The target is alkylmercury lyase from Sinomonas.

Target sequence: MRFPPTIHVLYIEDCPNWEGALRLARDAAWSAGAAEVDVLATEVSTPQQAAQLGFAGSPTILVAGRDPFPGVRSPALKCRVFQTSGGPSGLPDRGQLVQAIRTAIAA

Starting nanobody, numbered sequentially along the chain: EVQLVESGGGLVQAGGSLRLSCAASGSITNILGMGWYRQAPGKQRVVVASITSGGSTKYSNSVKGRFTISRDNAKNTVYLQMNSLKPEDTAVYYCWLQLLNEPRYWGQGTQVTVSS

Computed backbone of the complex, before any changes:
């Protein structure tokens, strides 16, 4: 019997995509068959906190404690750009997030 | 290595209260969150309450207003205050700890039985 993974969304208030990231994470969890997954939001306010939490720009989405998205990860307190199939975006590909959640469930 | 030790379970009548504790020990760095799941007989494990490293909390709808999660950062201990208990709350309660880039750690479970 598997426990559903926890998804942590790390953000800074000044970046507009964190609410969209929460919605994306919930939708992706539902699509992955894990509708009861916890999606938890944590505001990052200092460089020390960013380092301790593995922040890679806002939003950072950790699936079961790991950032599944490729590319250069900057710990700076600024907005993140994801490389998606449709080009650069402030949010990651939904399909990649679904797959990351499925992998975490199977693990 | 991290170990989680749960305590505080038991038998209680409906309307009563219990307080669960979960103490984490070992090499603990970079906490993302701690929380509680429960598993009723024959059912899947489901979320009860969660607390982030920043102190934000989240509750399942079935326990909101009755249960309170809290944390003692100095002791790496998470608590679940369970008030107004119902027979539906009968389950094994498991605590968990998520560290950055590590698999989630789980306690052994503590039985809570709420009699009518």
């Amino acid at each position: 019997m598997r426990f559903p993974p926890t998804i942590h969304v790390l953000y800074i208030e000044d970046c507009p995509n964190w609410e969209g990231a929460l919605r994306l994470a919930r939708d992706a969890a539902w699509s992955a068959g894990a509708a009861e997954v916890d999606v938890l939001a944590t505001e990052v306010s200092t460089p020390q906190q960013a380092a301790q939490l593995g922040f890679a720009g806002s939003p950072t989405i950790l699936v079961a404690g790991r950032d599944p998205f490729p590319g250069v990860r900057s710990p700076a307190l600024k907005c993140r750009v994801f490389q998606t199939s449709g080009g650069p975006s402030g949010l990651p590909d939904r399909g990649q997030l679904v797959q990351a959640i499925r992998t975490a469930i199977a693990a | 290595e991290v170990q989680l030790v749960e305590s505080g379970g038991g038998l209680v009548q409906a309307g009563g209260s219990l307080r669960l504790s979960c103490a984490a020990s070992g090499s603990i760095t970079n906490i993302l969150g701690m929380g509680w799941y429960r598993q009723a007989p024959g059912k899947q494990r489901v979320v009860v309450a969660s607390i982030t490293s920043g102190g934000s909390t989240k509750y399942s709808n079935s326990v909101k207003g009755r249960f309170t999660i809290s944390r003692d950062n100095a002791k790496n201990t998470v608590y679940l205050q369970m008030n107004s208990l119902k027979p539906e709350d009968t389950a094994v309660y498991y605590c968990w700890l998520q560290l950055l880039n590590e698999p989630r750690y789980w306690g052994q479970g503590t039985q809570v039985t709420v009699s009518s």

All structures and binding effects described here come from computation, and none is an experimental finding.

The first variant combines N101L and R104L in CDR3. Asn101 makes a backbone-to-backbone hydrogen bond with target Gly65, while Arg104 lies against target Pro5 and hydrogen-bonds to Thr6 and the Pro4 backbone. This variant should bind far less avidly than the starting design. It yields no reliable bound structure, and the effects of the two changes cannot be separated.

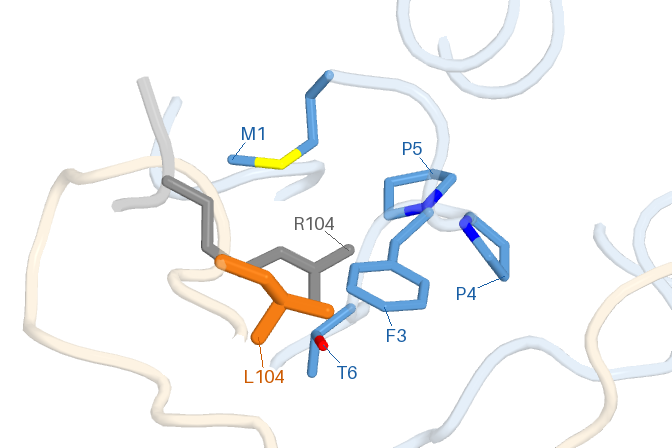
R104L is shown near target Met1, Phe3, Pro4, Pro5 and Thr6, with the old side chain gray, the new one orange and target residues blue. In every panel, a dashed line is a polar contact in that particular model; the description keeps to bonds found in a majority of the models.

T52M replaces a CDR2 threonine that rests on target Leu40. With methionine swapped in, the nanobody ends up a much weaker predicted binder than the starting design. No convincing binding mode emerges, possibly because the longer side chain is hard to accommodate.

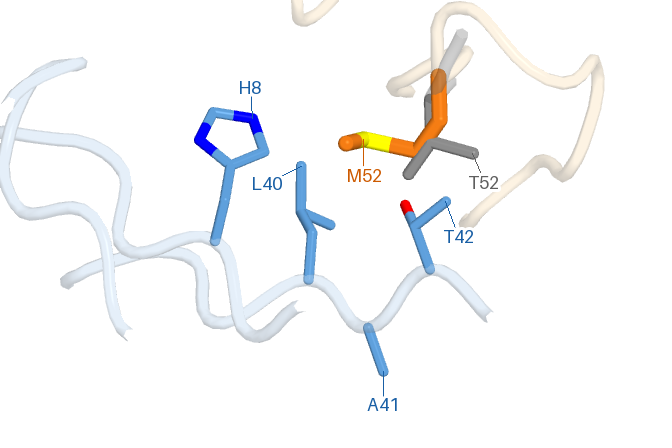
T52M is shown with target His8, Leu40, Ala41 and Thr42.

R104P removes the arginine that contacts target Pro4, Pro5 and Thr6. The change helps predicted binding, and this variant becomes the current lead. Pro104 makes no lasting target contact, but binder Leu32 gains a backbone hydrogen bond to target His8. The arginine's contacts appear dispensable, and proline may help by restricting the shape of CDR3.

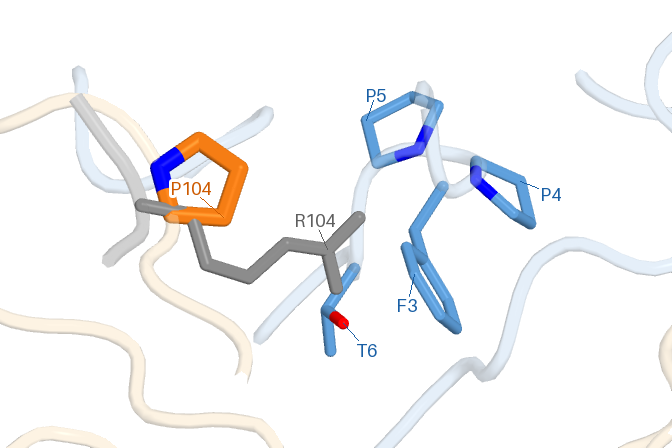
R104P is shown with target Phe3, Pro4, Pro5 and Thr6.

The next variant pairs N30M in CDR1 with S53T in CDR2. Asn30 contacts target Gln52, and Ser53 only grazes target Thr42 and Leu53. Predicted binding deteriorates relative to the current lead. Met30 reaches both Gln52 and Leu53, and Thr53 remains peripheral. Binder Leu32, however, loses its hydrogen bond to target His8 and its packing against Leu53 and Gly65, which may outweigh the gain.

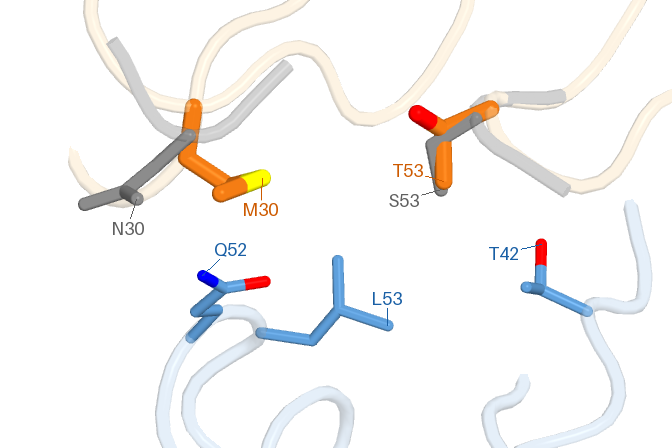
N30M and S53T are shown with target Thr42, Gln52 and Leu53.

Q98Y alters a CDR3 glutamine that fits against target His8, Ala64 and Gly65 and hydrogen-bonds to the Ala64 backbone. The variant is expected to bind far less avidly than the current lead. Its placement on the target is uncertain, and a rigid ring probably cannot reproduce the fit of the slimmer amide.

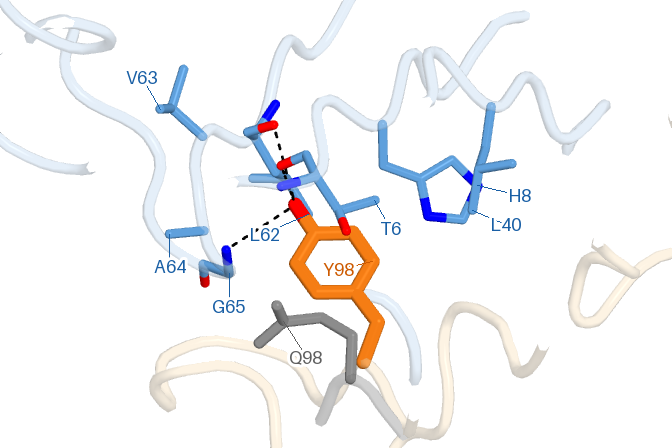
Q98Y is shown among target residues including His8, Leu62, Ala64 and Gly65.

K58W replaces a CDR2 lysine that forms a salt bridge with target Asp38, hydrogen-bonds to the Val39 backbone, touches Leu40 and lies near the like-charged Arg26. The swap gives a stronger predicted binder, and the current lead now carries R104P and K58W.

Trp58 spreads over target Glu36, Val37, Asp38 and Leu40. Binder Ser50 gains packing against Asp38, and binder Ser56 gains a hydrogen bond to the target Ala41 backbone. Binder Leu32 loses its hydrogen bond to target His8, and binder Tyr37 and Arg45 lose contact with target Pro4 and Met1, respectively. The ring's broad surface, perhaps with relief of charge repulsion, seems to more than repay these losses and the salt bridge.

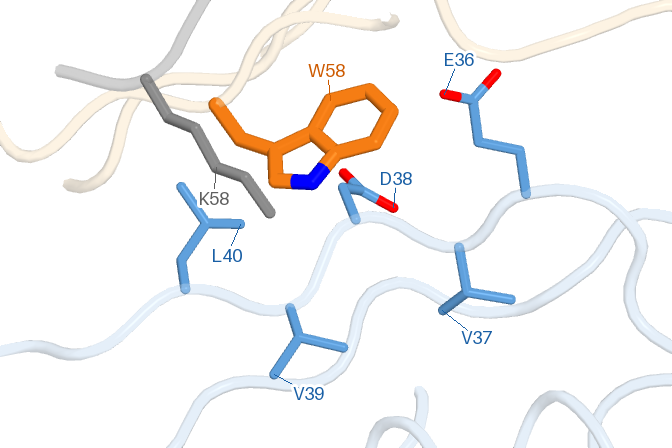
K58W is shown with target Glu36 through Leu40.

Q98E puts a charge on the side chain that contacts target Ala64 and Gly65 and hydrogen-bonds to the Ala64 backbone. The change severely hinders predicted binding. Glu98 instead forms hydrogen bonds to target His8 and the Gly65 backbone. A carboxylate cannot donate a hydrogen bond as the amide can and is costly to remove from water, which may explain why the new bonds do not compensate.

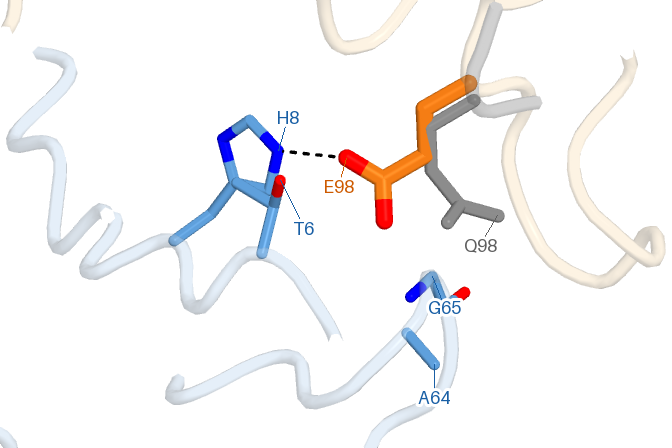
Q98E is shown with target Thr6, His8, Ala64 and Gly65.

T52M is tried again, now alongside Trp58 and Pro104, with Thr52 still resting on target Leu40. Computed binding deteriorates. This time the methionine can be placed, touching target His8, Leu40, Ala41 and Thr42. The added contacts do not explain the decline, although both methionine variants suggest that this position suits a compact residue.

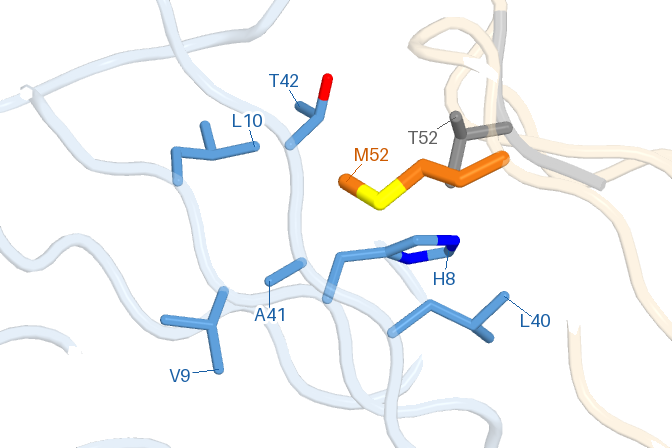
T52M is shown with target His8 through Leu10 and Leu40 through Thr42.

L99I changes a CDR3 leucine that only brushes target Gly65. The variant should bind about as avidly as the current lead, and the change is not kept. Ile99 is equally marginal to the interface, so the altered branching probably matters little.

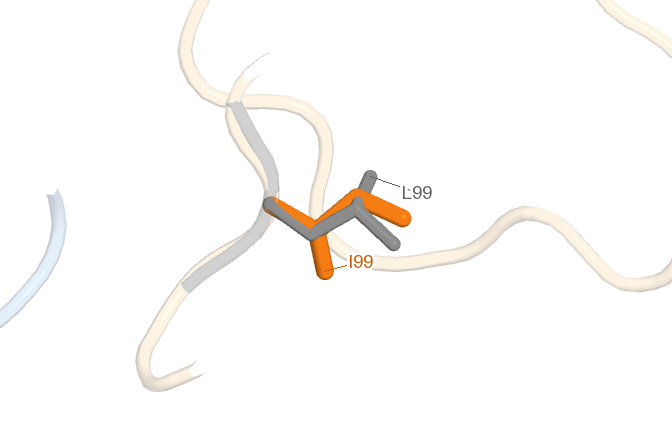
L99I is shown with no target residue close enough to draw.

W96T shrinks a tryptophan at the base of CDR3 that leans on target Thr6. With threonine in its place, the nanobody is predicted to end up a much weaker binder. The complex cannot be modelled reliably, and whether the lost contact or an effect on loop shape is responsible is unclear.

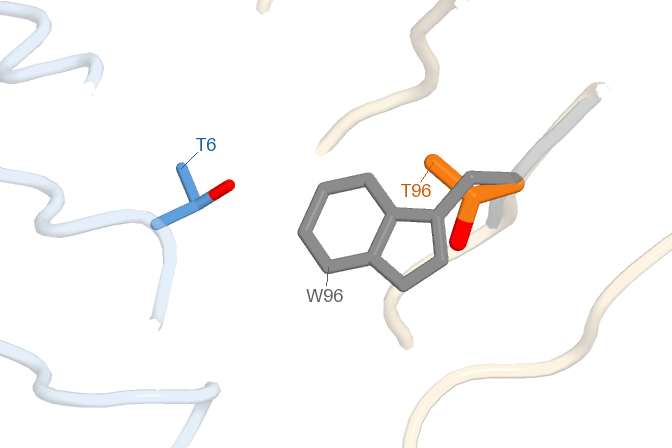
W96T is shown near target Thr6, with the variant laid onto the earlier design's pose.

L32S and T52S are introduced together. Leu32 in CDR1 nestles among target His8, Leu53, Leu62 and Gly65, and Thr52 touches target Leu40. The pair greatly hinders predicted binding, and no dependable bound structure results. Loss of the leucine's hydrophobic packing is a plausible cause, but neither change is tested alone.

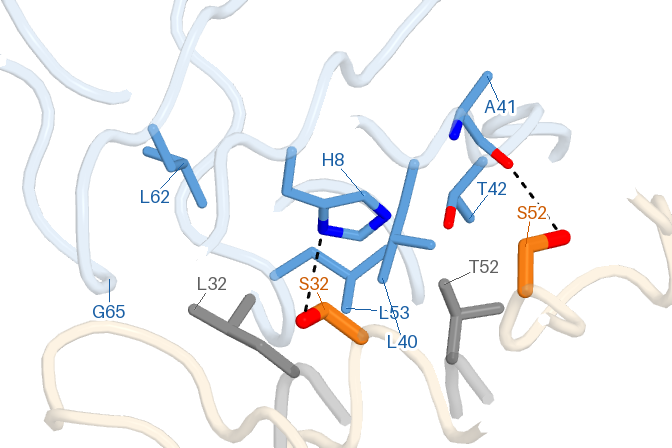
L32S and T52S are shown among target residues including His8, Leu40, Leu53 and Leu62.

Another variant combines G33M and N101Y. Gly33 in CDR1 scarcely reaches target His8, while the Asn101 backbone hydrogen-bonds to target Gly65 and Arg66. Modelled binding deteriorates sharply. Tyr101 keeps both bonds, Met33 meets target Thr6, His8 and Leu40, and binder Ser50 loses contact with Leu40. Crowding by the methionine is possible, though the tyrosine may also contribute.

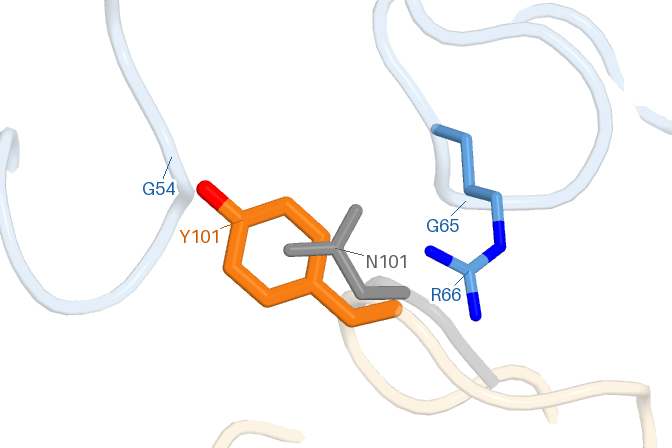
N101Y is shown with target Gly54, Gly65 and Arg66.

S50F replaces a CDR2 serine that hydrogen-bonds to target Asp38 and sits against both Asp38 and Leu40. The variant should bind far less avidly than the current lead. It has no well-defined position on the target, probably because phenylalanine removes the hydroxyl and forces a large nonpolar ring beside a carboxylate.

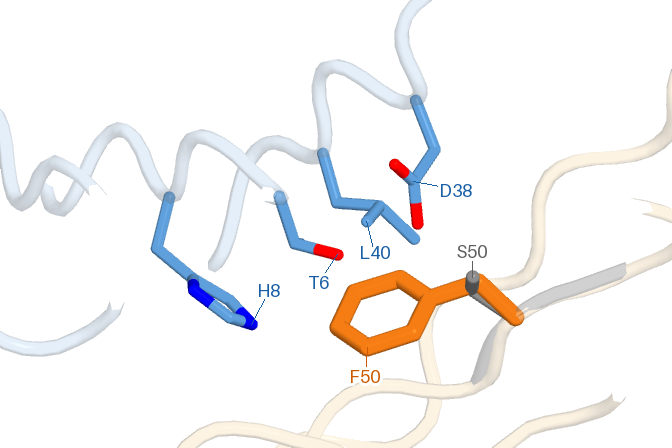
S50F is shown with target Thr6, His8, Asp38 and Leu40, with the variant laid onto the earlier design's pose.

W58Y substitutes a different aromatic ring for the one covering target Glu36, Val37, Asp38 and Leu40. The swap leaves a weaker predicted binder. Tyr58 retains only Leu40 from that set and adds a hydrogen bond to the target Ala41 backbone. Binder Ser56 loses its own bond there, and binder Ser50 loses its packing against Asp38. Binder Tyr37, Arg45 and Gln98 pick up target Pro4, Met1 and His8, respectively, but apparently cannot offset the smaller ring's reduced coverage.

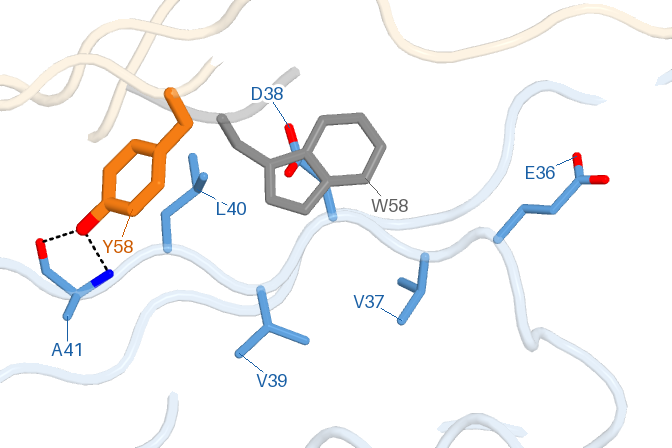
W58Y is shown with target Glu36 through Ala41.

I31L and W96S are made together. Ile31 in CDR1 only skims target Leu53, and Trp96 contacts target Thr6. The pair helps predicted binding, and both changes enter the current lead. Leu31 stays peripheral, Ser96 has no persistent target contact, and binder Gln98 gains packing against target His8, so CDR3 may settle differently. Neither change can be credited alone. Tryptophan is evidently not essential in this combination, and the contacts do not explain the contrast with W96T.

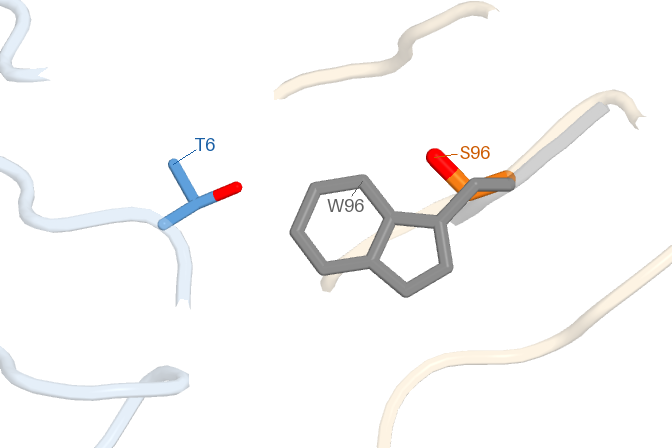
W96S is shown with target Thr6.

W58K restores lysine in place of the tryptophan lying across target Glu36, Val37, Asp38 and Leu40. Predicted binding deteriorates greatly. Lys58 touches Leu40 and hydrogen-bonds to the target Val39 backbone, and binder Val46 gains contact with Glu36. Binder Ser50 loses its packing against Asp38, binder Ser56 its bond to target Ala41, and binder Leu32 its contact with target Gly65. The tryptophan therefore appears to support neighboring contacts as well as making its own.

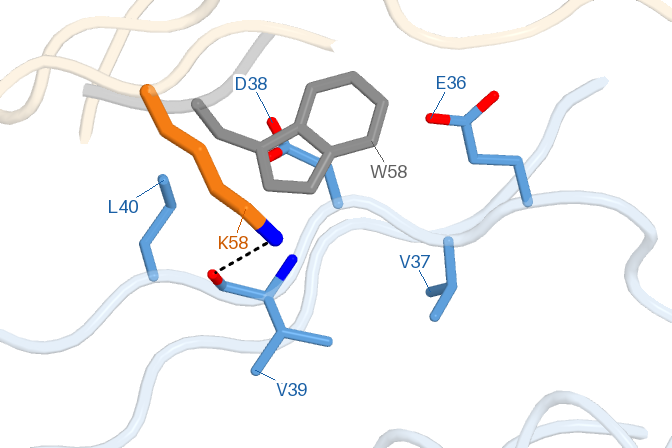
W58K is shown with target Glu36 through Leu40.

The best design overall carries I31L, K58W, W96S and R104P. It is predicted to bind far better than the starting nanobody, and its interface is modelled with confidence.

Final sequence: EVQLVESGGGLVQAGGSLRLSCAASGSITNLLGMGWYRQAPGKQRVVVASITSGGSTWYSNSVKGRFTISRDNAKNTVYLQMNSLKPEDTAVYYCSLQLLNEPPYWGQGTQVTVSS

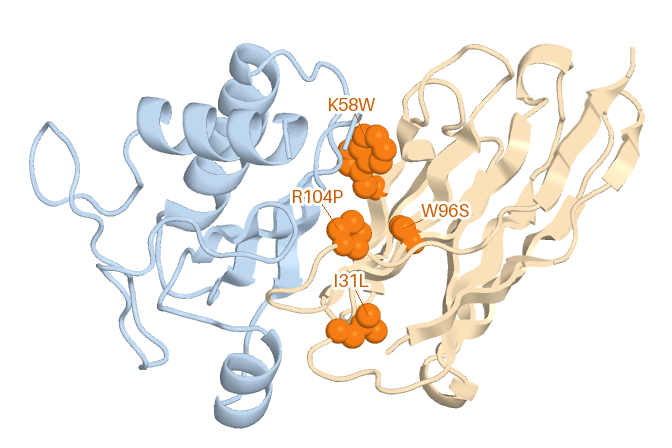
The whole final complex is shown with the target pale blue, the binder pale orange and the side chains that differ from the start as orange spheres.

Against this target, the predictions favor a broad aromatic side chain at binder position 58, covering target Glu36, Val37, Asp38 and Leu40, with tryptophan preferred over tyrosine and lysine. Nearby they favor compact hydroxyl-bearing residues, with Ser50 hydrogen-bonding to target Asp38 and Thr52 resting on Leu40. Around target His8 and Gly65, they favor a neutral amide at binder position 98 and, on evidence from paired changes, a hydrophobic Leu32. Binder Leu100 against target Leu53, the binder Asn101 backbone against target Gly65, and framework Tyr37, Arg45 and Trp106 around target Phe3 also contribute contacts, though none is tested in isolation.

Binder positions 96 and 104 need not touch the target: proline is favored at 104, and serine at 96 when accompanied by Leu31, whereas W96T alone is disfavored. The predictions also argue against added bulk at positions 50, 52 and 98 and a negative charge at 98. Extra contacts alone are a poor guide, particularly when they displace those of neighboring residues.